Engineer: The target is a tetratricopeptide repeat-containing protein from Geodermatophilus obscurus, possibly a single domain of it. The site is a mostly helical surface mixing leucines with charged residues, and the binder is a nanobody.

Target sequence: MLAAAALTLALVGLGEVEPARALGEDTLQRCRRVFGPDHTTTLWTATGLTLALVRLGQAELARALGQDTLQRCRRMLRPNHAIILYLTRAVSIGHLPGDDALGDRGSRPL

Starting nanobody: QVQLQESGGGLVQAGGSLRLSCAASGRTSSIYAMGWFRQAPGKEREFVATIILSDGSTYYTDSVKGRFTISRDNAKNTVYLQMNSLKPDDTAVYYCAARSKGGKFLNHALFYDYWGQGTQVTVSS

Computed backbone of the complex, before any changes:
Amino acid sequence: MLAAAALTLALVGLGEVEPARALGEDTLQRCRRVFGPDHTTTLWTATGLTLALVRLGQAELARALGQDTLQRCRRMLRPNHAIILYLTRAVSIGHLPGDDALGDRGSRPL
Amino acid sequence: QVQLQESGGGLVQAGGSLRLSCAASGRTSSIYAMGWFRQAPGKEREFVATIILSDGSTYYTDSVKGRFTISRDNAKNTVYLQMNSLKPDDTAVYYCAARSKGGKFLNHALFYDYWGQGTQVTVSS
């Protein structure tokens, strides 16, 4: 499970974004069951998945997951923890310059 | 933490009915919503229905509206899924799920913190 969380982040870094999403979703589900929603491994997996969703252009979903994850991290971790830095940037992706920002084409509101 | 236990799955003929139950135990006062997801072989897990425990508000995926009803018994920490007019396409493993936070995406598995083991529902033609 820890290896799968690290692999999710690595796949995002390598540009293998859809594989990262698929692995991240499966891994997050298992981590929540085994370790609980606030465990560090669970939070790292959710971070990697948030980054993958940003790259896929799923901005609303990424923002929601990233904000939930960040809120948990701020309760559990020091303010300068790497997860918090990654998530703060990912949650604010709509303000980042670049050609990687995609329009919302996968939104599924209730 | 919270533990979820499903029951009520089985084999039923098309047009028939089943009622699924999901009992929550542990820190059940922290639960905001409980719902059902399903997964057919080779497919991703999909949203079926959810209910907000405080006010009884319900949400359904389009393919089950009018056929499935989610309900709650807060005294028993249990939710039910009444499934009527079952079709072969309803065949799946049904998972109970619970979340501690409100907010958006009540229909998305990513925001459910606790999961049951699943119960098989098979609808024969």
């Amino acid at each position: 499970m820890l290896a799968a969380a690290a692999l999710t982040l690595a796949l995002v870094g390598l540009g293998e974004v859809e594989p990262a999403r698929a692995l991240g979703e499966d891994t997050l589900q298992r981590c929540r069951r085994v370790f609980g929603p606030d465990h560090t491994t669970t939070l790292w997996t959710a971070t990697g998945l948030t980054l993958a969703l940003v790259r896929l252009g799923q901005a609303e979903l990424a923002r929601a997951l990233g904000q939930d994850t960040l809120q948990r991290c701020r309760r559990m971790l020091r303010p300068n923890h790497a997860i918090i830095l990654y998530l703060t940037r990912a949650v604010s992706i709509g303000h980042l310059p670049g050609d990687d920002a995609l329009g919302d084409r996968g939104s599924r509101p209730l | 933490q919270v533990q979820l236990q499903e029951s009520g799955g089985g084999l039923v003929q098309a047009g028939g009915s089943l009622r699924l139950s999901c009992a929550a135990s542990g820190r059940t006062s922290s639960i905001y919503a409980m719902g059902w997801f399903r997964q057919a072989p080779g497919k991703e897990r999909e949203f079926v229905a959810t209910i907000i425990l405080s006010d009884g508000s319900t949400y359904y995926t389009d393919s089950v509206k009018g056929r499935f009803t989610i309900s709650r018994d807060n005294a028993k920490n249990t939710v039910y899924l009444q499934m009527n007019s079952l079709k072969p396409d309803d065949t799946a493993v049904y998972y109970c799920a619970a979340r501690s936070k409100g907010g958006k995406f009540l229909n998305h598995a990513l925001f459910y913190d606790y999961w049951g083991q699943g119960t098989q529902v098979t609808v024969s033609s």

How do they meet?

Analyst: Every structure and effect on binding here is a computer prediction, not a measurement. Numbering runs sequentially along each chain, without an antibody scheme.

The binder's CDR3 loop supplies most of the interface. Its F105, H108, L110 and F111 gather around target L61, while its K101, K104 and D113 form salt bridges with target D68, E60 and R72, respectively. In the binder's framework, E44 pairs with target R21.

Engineer: What does D113->S in CDR3 do?

Analyst: It is predicted to destabilize the complex. The aspartate rests against target P37 and pairs with target R72, and with serine the binder has no reliable placement. Losing the charge pair is a plausible cause. The starting nanobody remains the working design.

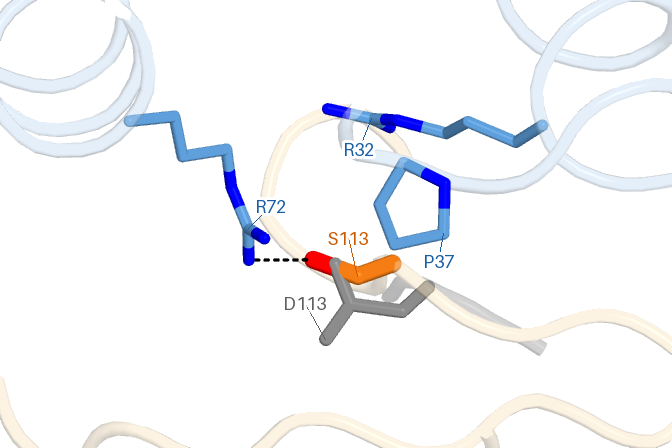
D113->S is shown near target R32, P37 and R72, with the old side chain gray, the new one orange and target residues blue. Dashes in these pictures mark polar contacts in a single prediction; the discussion ignores those that don't recur across predictions.

Engineer: And K101->R, in the same loop?

Analyst: That is a better predicted binder and becomes the working design. Arginine keeps lysine's salt bridge to target D68 and hydrogen bond to target Q71. It also lies against Q71, and a close approach to the positive target R75 disappears. Either difference could help.

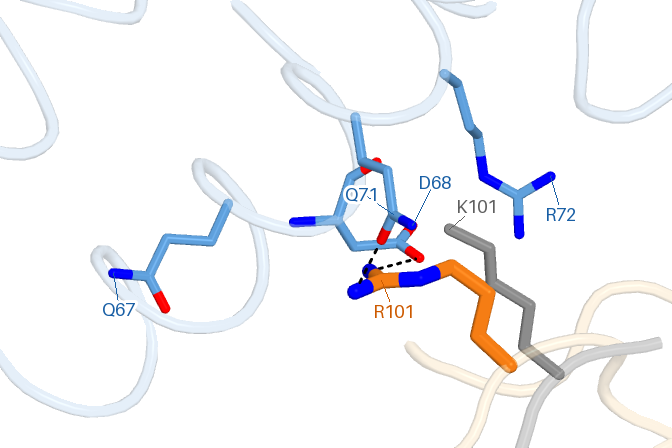
K101->R is shown with target D68, Q71 and R72.

Engineer: How does Y112->E in CDR3 fare?

Analyst: It is predicted to bind far worse. Tyrosine only grazes target R32, and the variant's position is uncertain, so the contacts don't explain so large a loss. The ring may support the loop's shape.

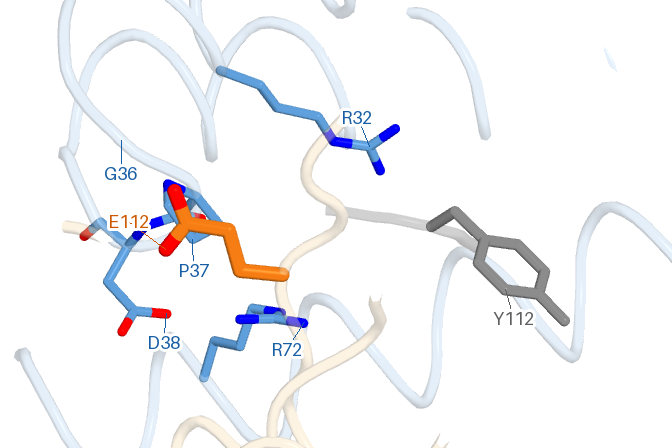
Y112->E is overlaid on the earlier design's pose near target R32, P37 and D38.

Engineer: What about R101->H, N107->H and L110->E together in CDR3?

Analyst: The combination is a much poorer predicted binder, with no dependable docking. It removes the arginine paired with target D68 and puts a charge where leucine meets target E25, L49 and L61. Binder N107 has no steady contact to lose. An acid beside leucines and another acid looks unfavorable, but no single mutation can be blamed.

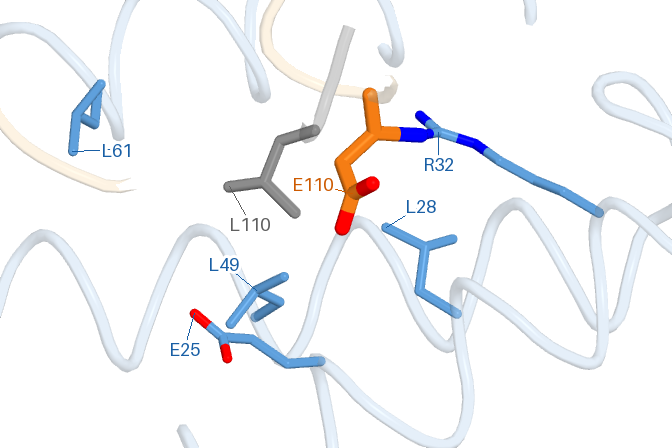
L110->E is shown among target E25, R32, L49 and L61.

Engineer: And N107->V alone?

Analyst: Predicted binding is worse, and the complex has no clear arrangement. Since asparagine makes no lasting target contact, the contacts offer no explanation. Branched valine might suit the loop's backbone less well.

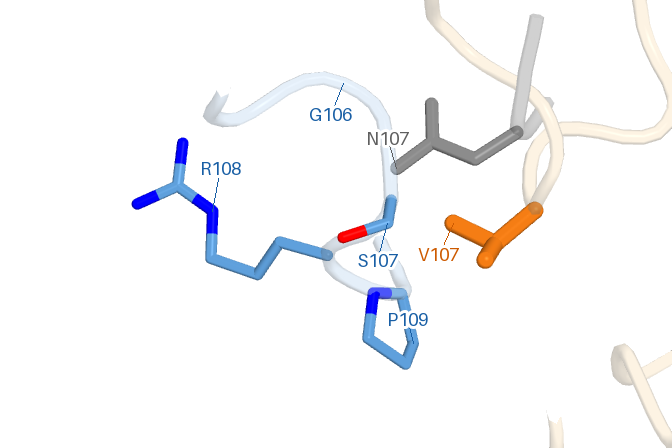
Binder N107->V is shown near the target's G106, S107, R108 and P109.

Engineer: What happens with F105->Y, F111->V and Y114->W, all in CDR3?

Analyst: They are predicted to destabilize the complex greatly, leaving its geometry unresolved. Beforehand, both phenylalanines cover target L61 and A64, and the tyrosine leans on target P37. Adding a hydroxyl, shrinking one side chain and enlarging another may spoil that fit, though their effects can't be separated.

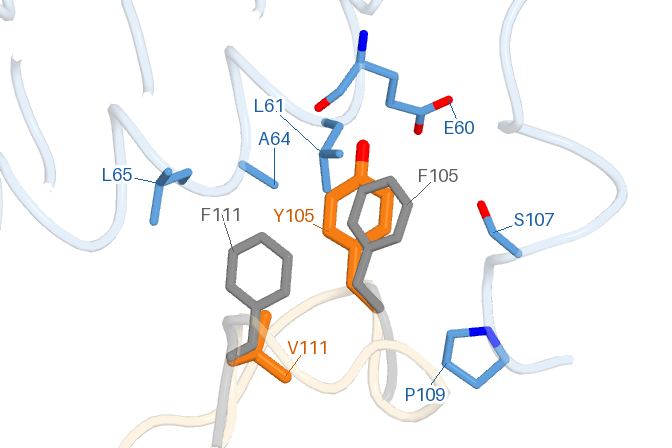
F105->Y and F111->V are overlaid on the earlier design's pose beside target E60, L61, A64 and L65.

Engineer: What does L110->M in CDR3 do?

Analyst: It is predicted to bind far better, and joins R101 in the working design. Leucine sits against target E25, L49 and L61, whereas methionine reaches target L53 and L65, keeping the backbone hydrogen bond to target R32. The binder also shifts, so its E44 regains the salt bridge to target R21 while nearing the like charges of target E18 and E25. A flexible, unbranched side chain may let the surfaces settle together more comfortably.

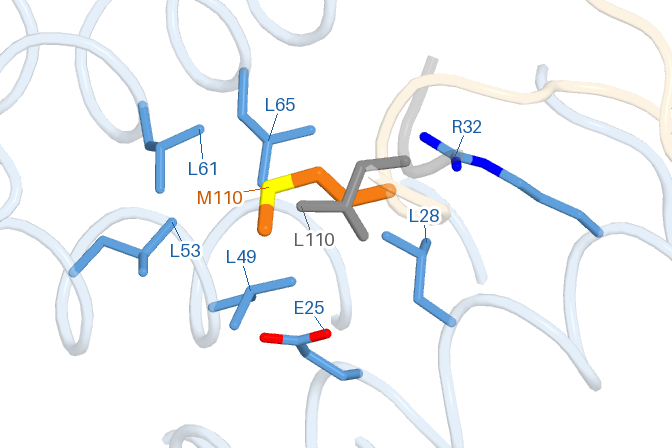
L110->M is shown among target E25, R32, L49, L53, L61 and L65.

Engineer: How about R101->D, H108->Y and M110->P in that loop?

Analyst: This variant is a far poorer predicted binder and can't be placed with confidence. Aspartate would face the like charge of target D68, tyrosine replaces the histidine against target L61, and proline constrains the backbone where methionine bonds to target R32. Any of these could contribute.

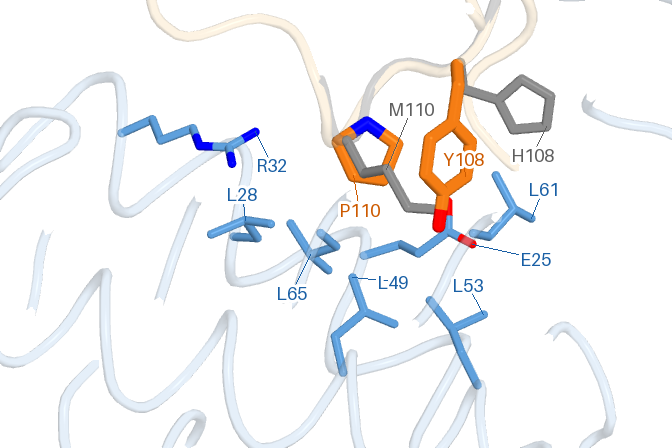
M110->P and H108->Y are overlaid on the earlier design's pose near target E25, R32, L53 and L61.

Engineer: And H108->R by itself?

Analyst: Predicted binding is about the same, so the working design keeps histidine. Arginine preserves the contact with target L61 and adds a salt bridge to target E25. The cost of taking charged groups out of water may offset their attraction.

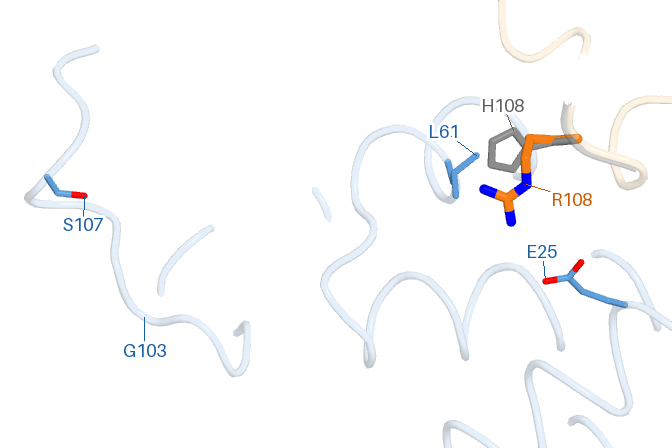
H108->R is shown beside target E25 and L61.

Engineer: Suppose H108->R comes with R101->K, plus D55->G in CDR2?

Analyst: Together they are predicted to stabilize the complex, and all three enter the working design. Binder R108 again meets target E25 and L61. Lysine keeps the bridge to target D68, hydrogen bonds to target Q71 and avoids arginine's close approach to target R72. Binder position 55 has no steady contact either way, while binder M110 gains contact with target E25. This trial doesn't isolate the source of the gain.

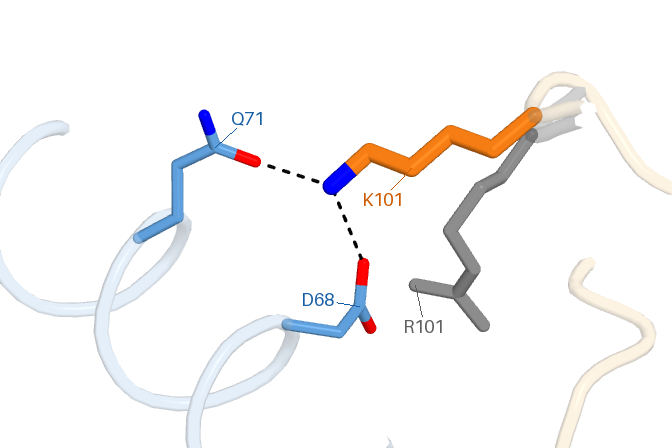
R101->K is shown with target D68 and Q71.

Engineer: What about I31->N in CDR1?

Analyst: It leaves predicted binding essentially unchanged and isn't carried forward. Neither side chain holds a contact with the target, which probably explains the tolerance.

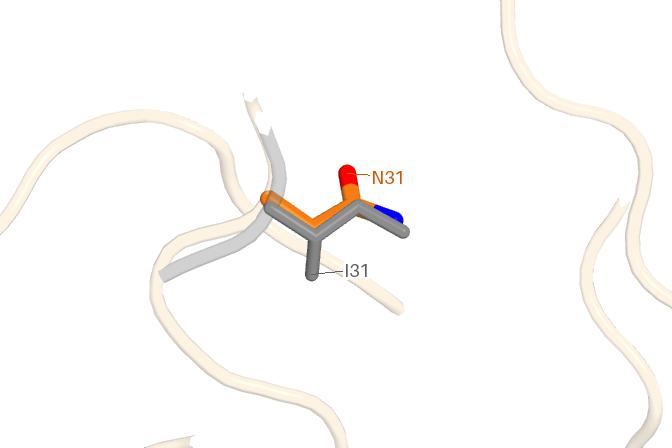
I31->N is shown with no target residue close enough to draw.

Engineer: Back in CDR3, how does M110->F fare?

Analyst: It is predicted to bind much worse. Phenylalanine retains methionine's contacts with target E25, L53 and R32 and adds target L49, L61 and L65, so lost contacts aren't the explanation. The rigid ring may fit awkwardly despite touching more of the surface.

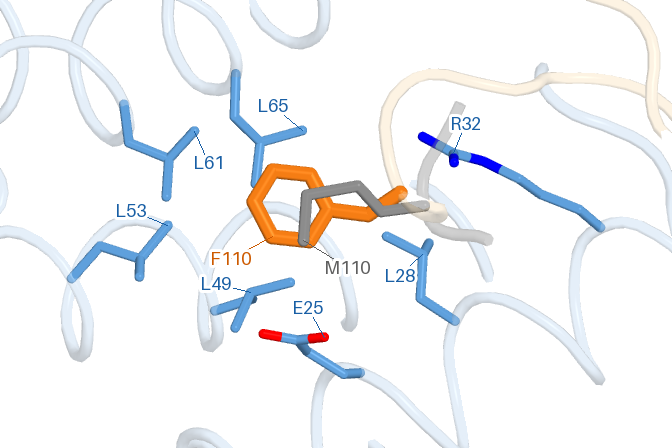
M110->F is shown among target E25, L49, L53, L61 and L65.

Engineer: What does Y112->E do in the current working design?

Analyst: Again it is predicted to destabilize the complex severely. Here tyrosine's backbone hydrogen bonds to target R32, while the variant has no trustworthy placement. Glutamate has the same backbone atoms, which suggests that the ring matters or that an acid is unwelcome here.

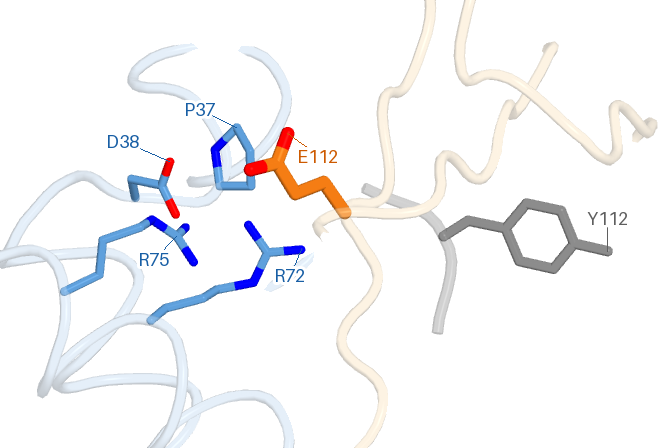
Y112->E is overlaid on the earlier design's pose near target P37, D38, R72 and R75.

Engineer: And the reversion M110->L?

Analyst: Leucine makes a far poorer predicted binder. It keeps the contacts with target E25 and R32 but touches target L49 instead of L53. Since phenylalanine reaches L53 and also does badly, methionine's advantage probably involves its shape and flexibility as well as its reach.

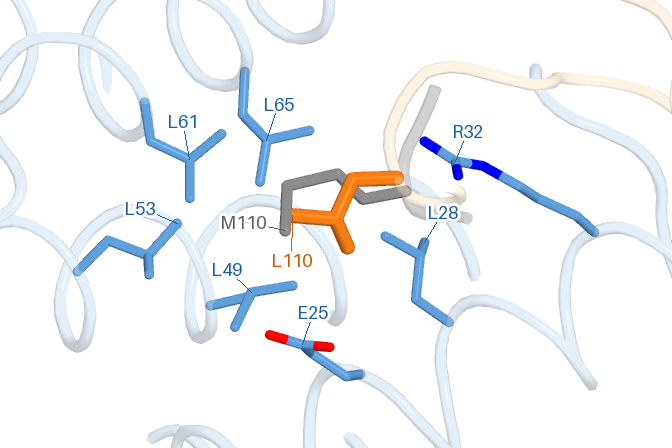
M110->L is shown with target E25, R32, L49 and L53.

Engineer: What about its neighbor, F111->L?

Analyst: The variant is predicted to bind about as well, and phenylalanine stays. Leucine holds on to target A64 and L65 but loses target L61, which binder M110 picks up. Binder K104 and W115 also settle against target E60 and R32, respectively. These adjustments may compensate for the smaller side chain.

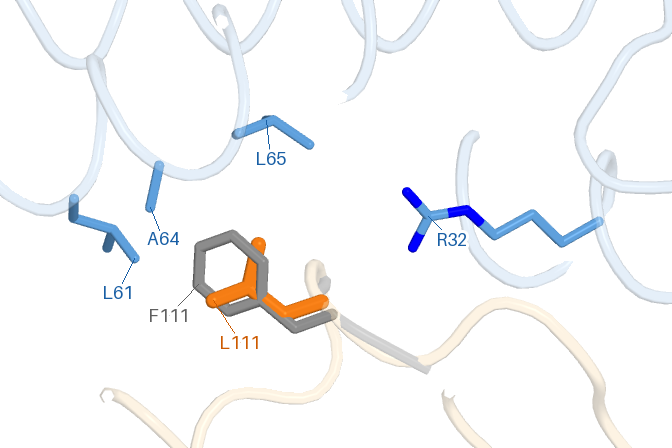
F111->L is shown with target R32, L61, A64 and L65.

Engineer: How does R108->T in CDR3 turn out?

Analyst: Predicted binding is far worse. Threonine loses the salt bridge to target E25 and only brushes target L61. Histidine lacks that bridge too, yet matches arginine in an earlier trial, so poorer coverage of L61 may be the more important loss.

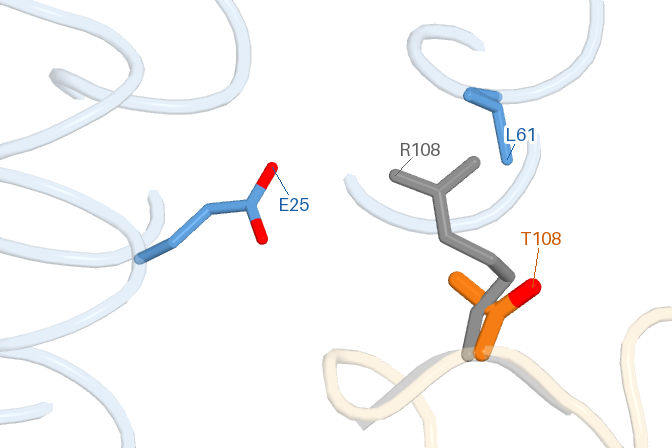
R108->T is shown beside target E25 and L61.

Engineer: And K104->Y, also in CDR3?

Analyst: The mutation is predicted to destabilize the complex strongly, with no settled binding geometry. Lysine pairs with target E60, and a bulky neutral ring can't replace that salt bridge, which is a likely reason.

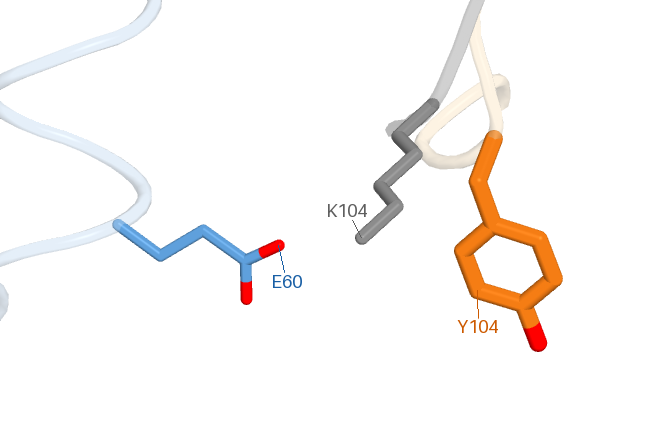
K104->Y is overlaid on the earlier design's pose beside target E60.

Engineer: What does R108->Y do?

Analyst: It gives a much poorer predicted binder whose orientation is uncertain. Tyrosine can't form arginine's salt bridge to target E25, and may fit against target L61 less readily than arginine or the smaller histidine. Bulk alone seems insufficient.

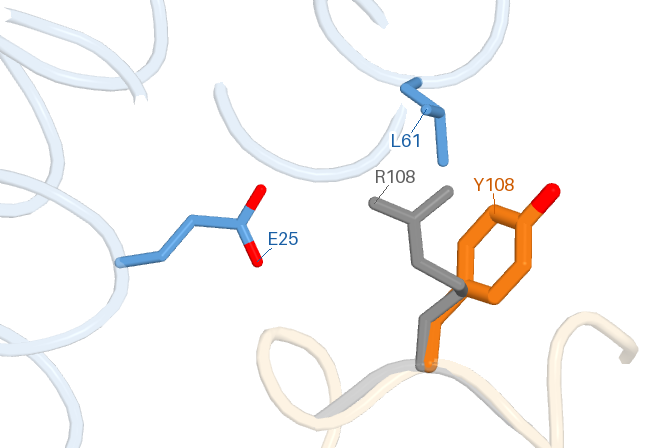
R108->Y is overlaid on the earlier design's pose beside target E25 and L61.

Engineer: Which design is best overall?

Analyst: The working design carrying D55->G, H108->R and L110->M, with position 101 back to lysine. It is predicted to bind far better than the start, and its modelled interface is confident.

Final nanobody: QVQLQESGGGLVQAGGSLRLSCAASGRTSSIYAMGWFRQAPGKEREFVATIILSGGSTYYTDSVKGRFTISRDNAKNTVYLQMNSLKPDDTAVYYCAARSKGGKFLNRAMFYDYWGQGTQVTVSS

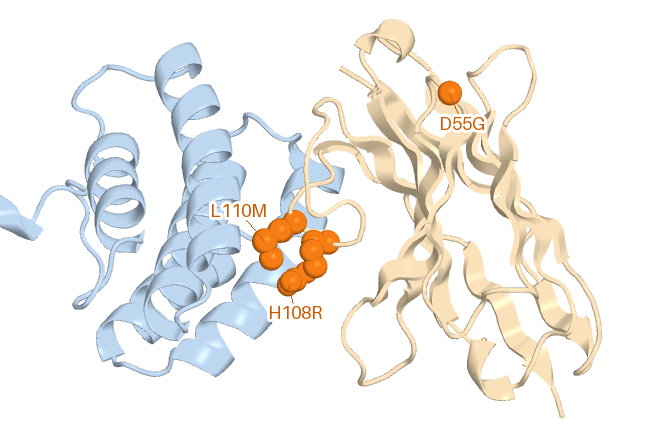
The whole final complex shows the target in pale blue and the binder in pale orange, with side chains that differ from the start as orange spheres.

Engineer: So what does this target want from a binder?

Analyst: The predictions favor a CDR3 that covers the leucine-rich patch around target L53, L61 and L65. The clearest preference is flexible methionine at binder position 110, over leucine or phenylalanine. Binder F105 and F111 supply neighboring hydrophobic contacts, with leucine tolerated at 111, and binder Y114 rests on target P37.

Around that patch, they favor complementary charges: binder K104 for target E60, binder D113 for target R72, and lysine or arginine at binder 101 for target D68. Binder position 108 suits arginine or histidine lying against target L61. In the binder, they argue against threonine or tyrosine at 108, glutamate in place of Y112, valine at 107, and giving up the charge at 104 or 113.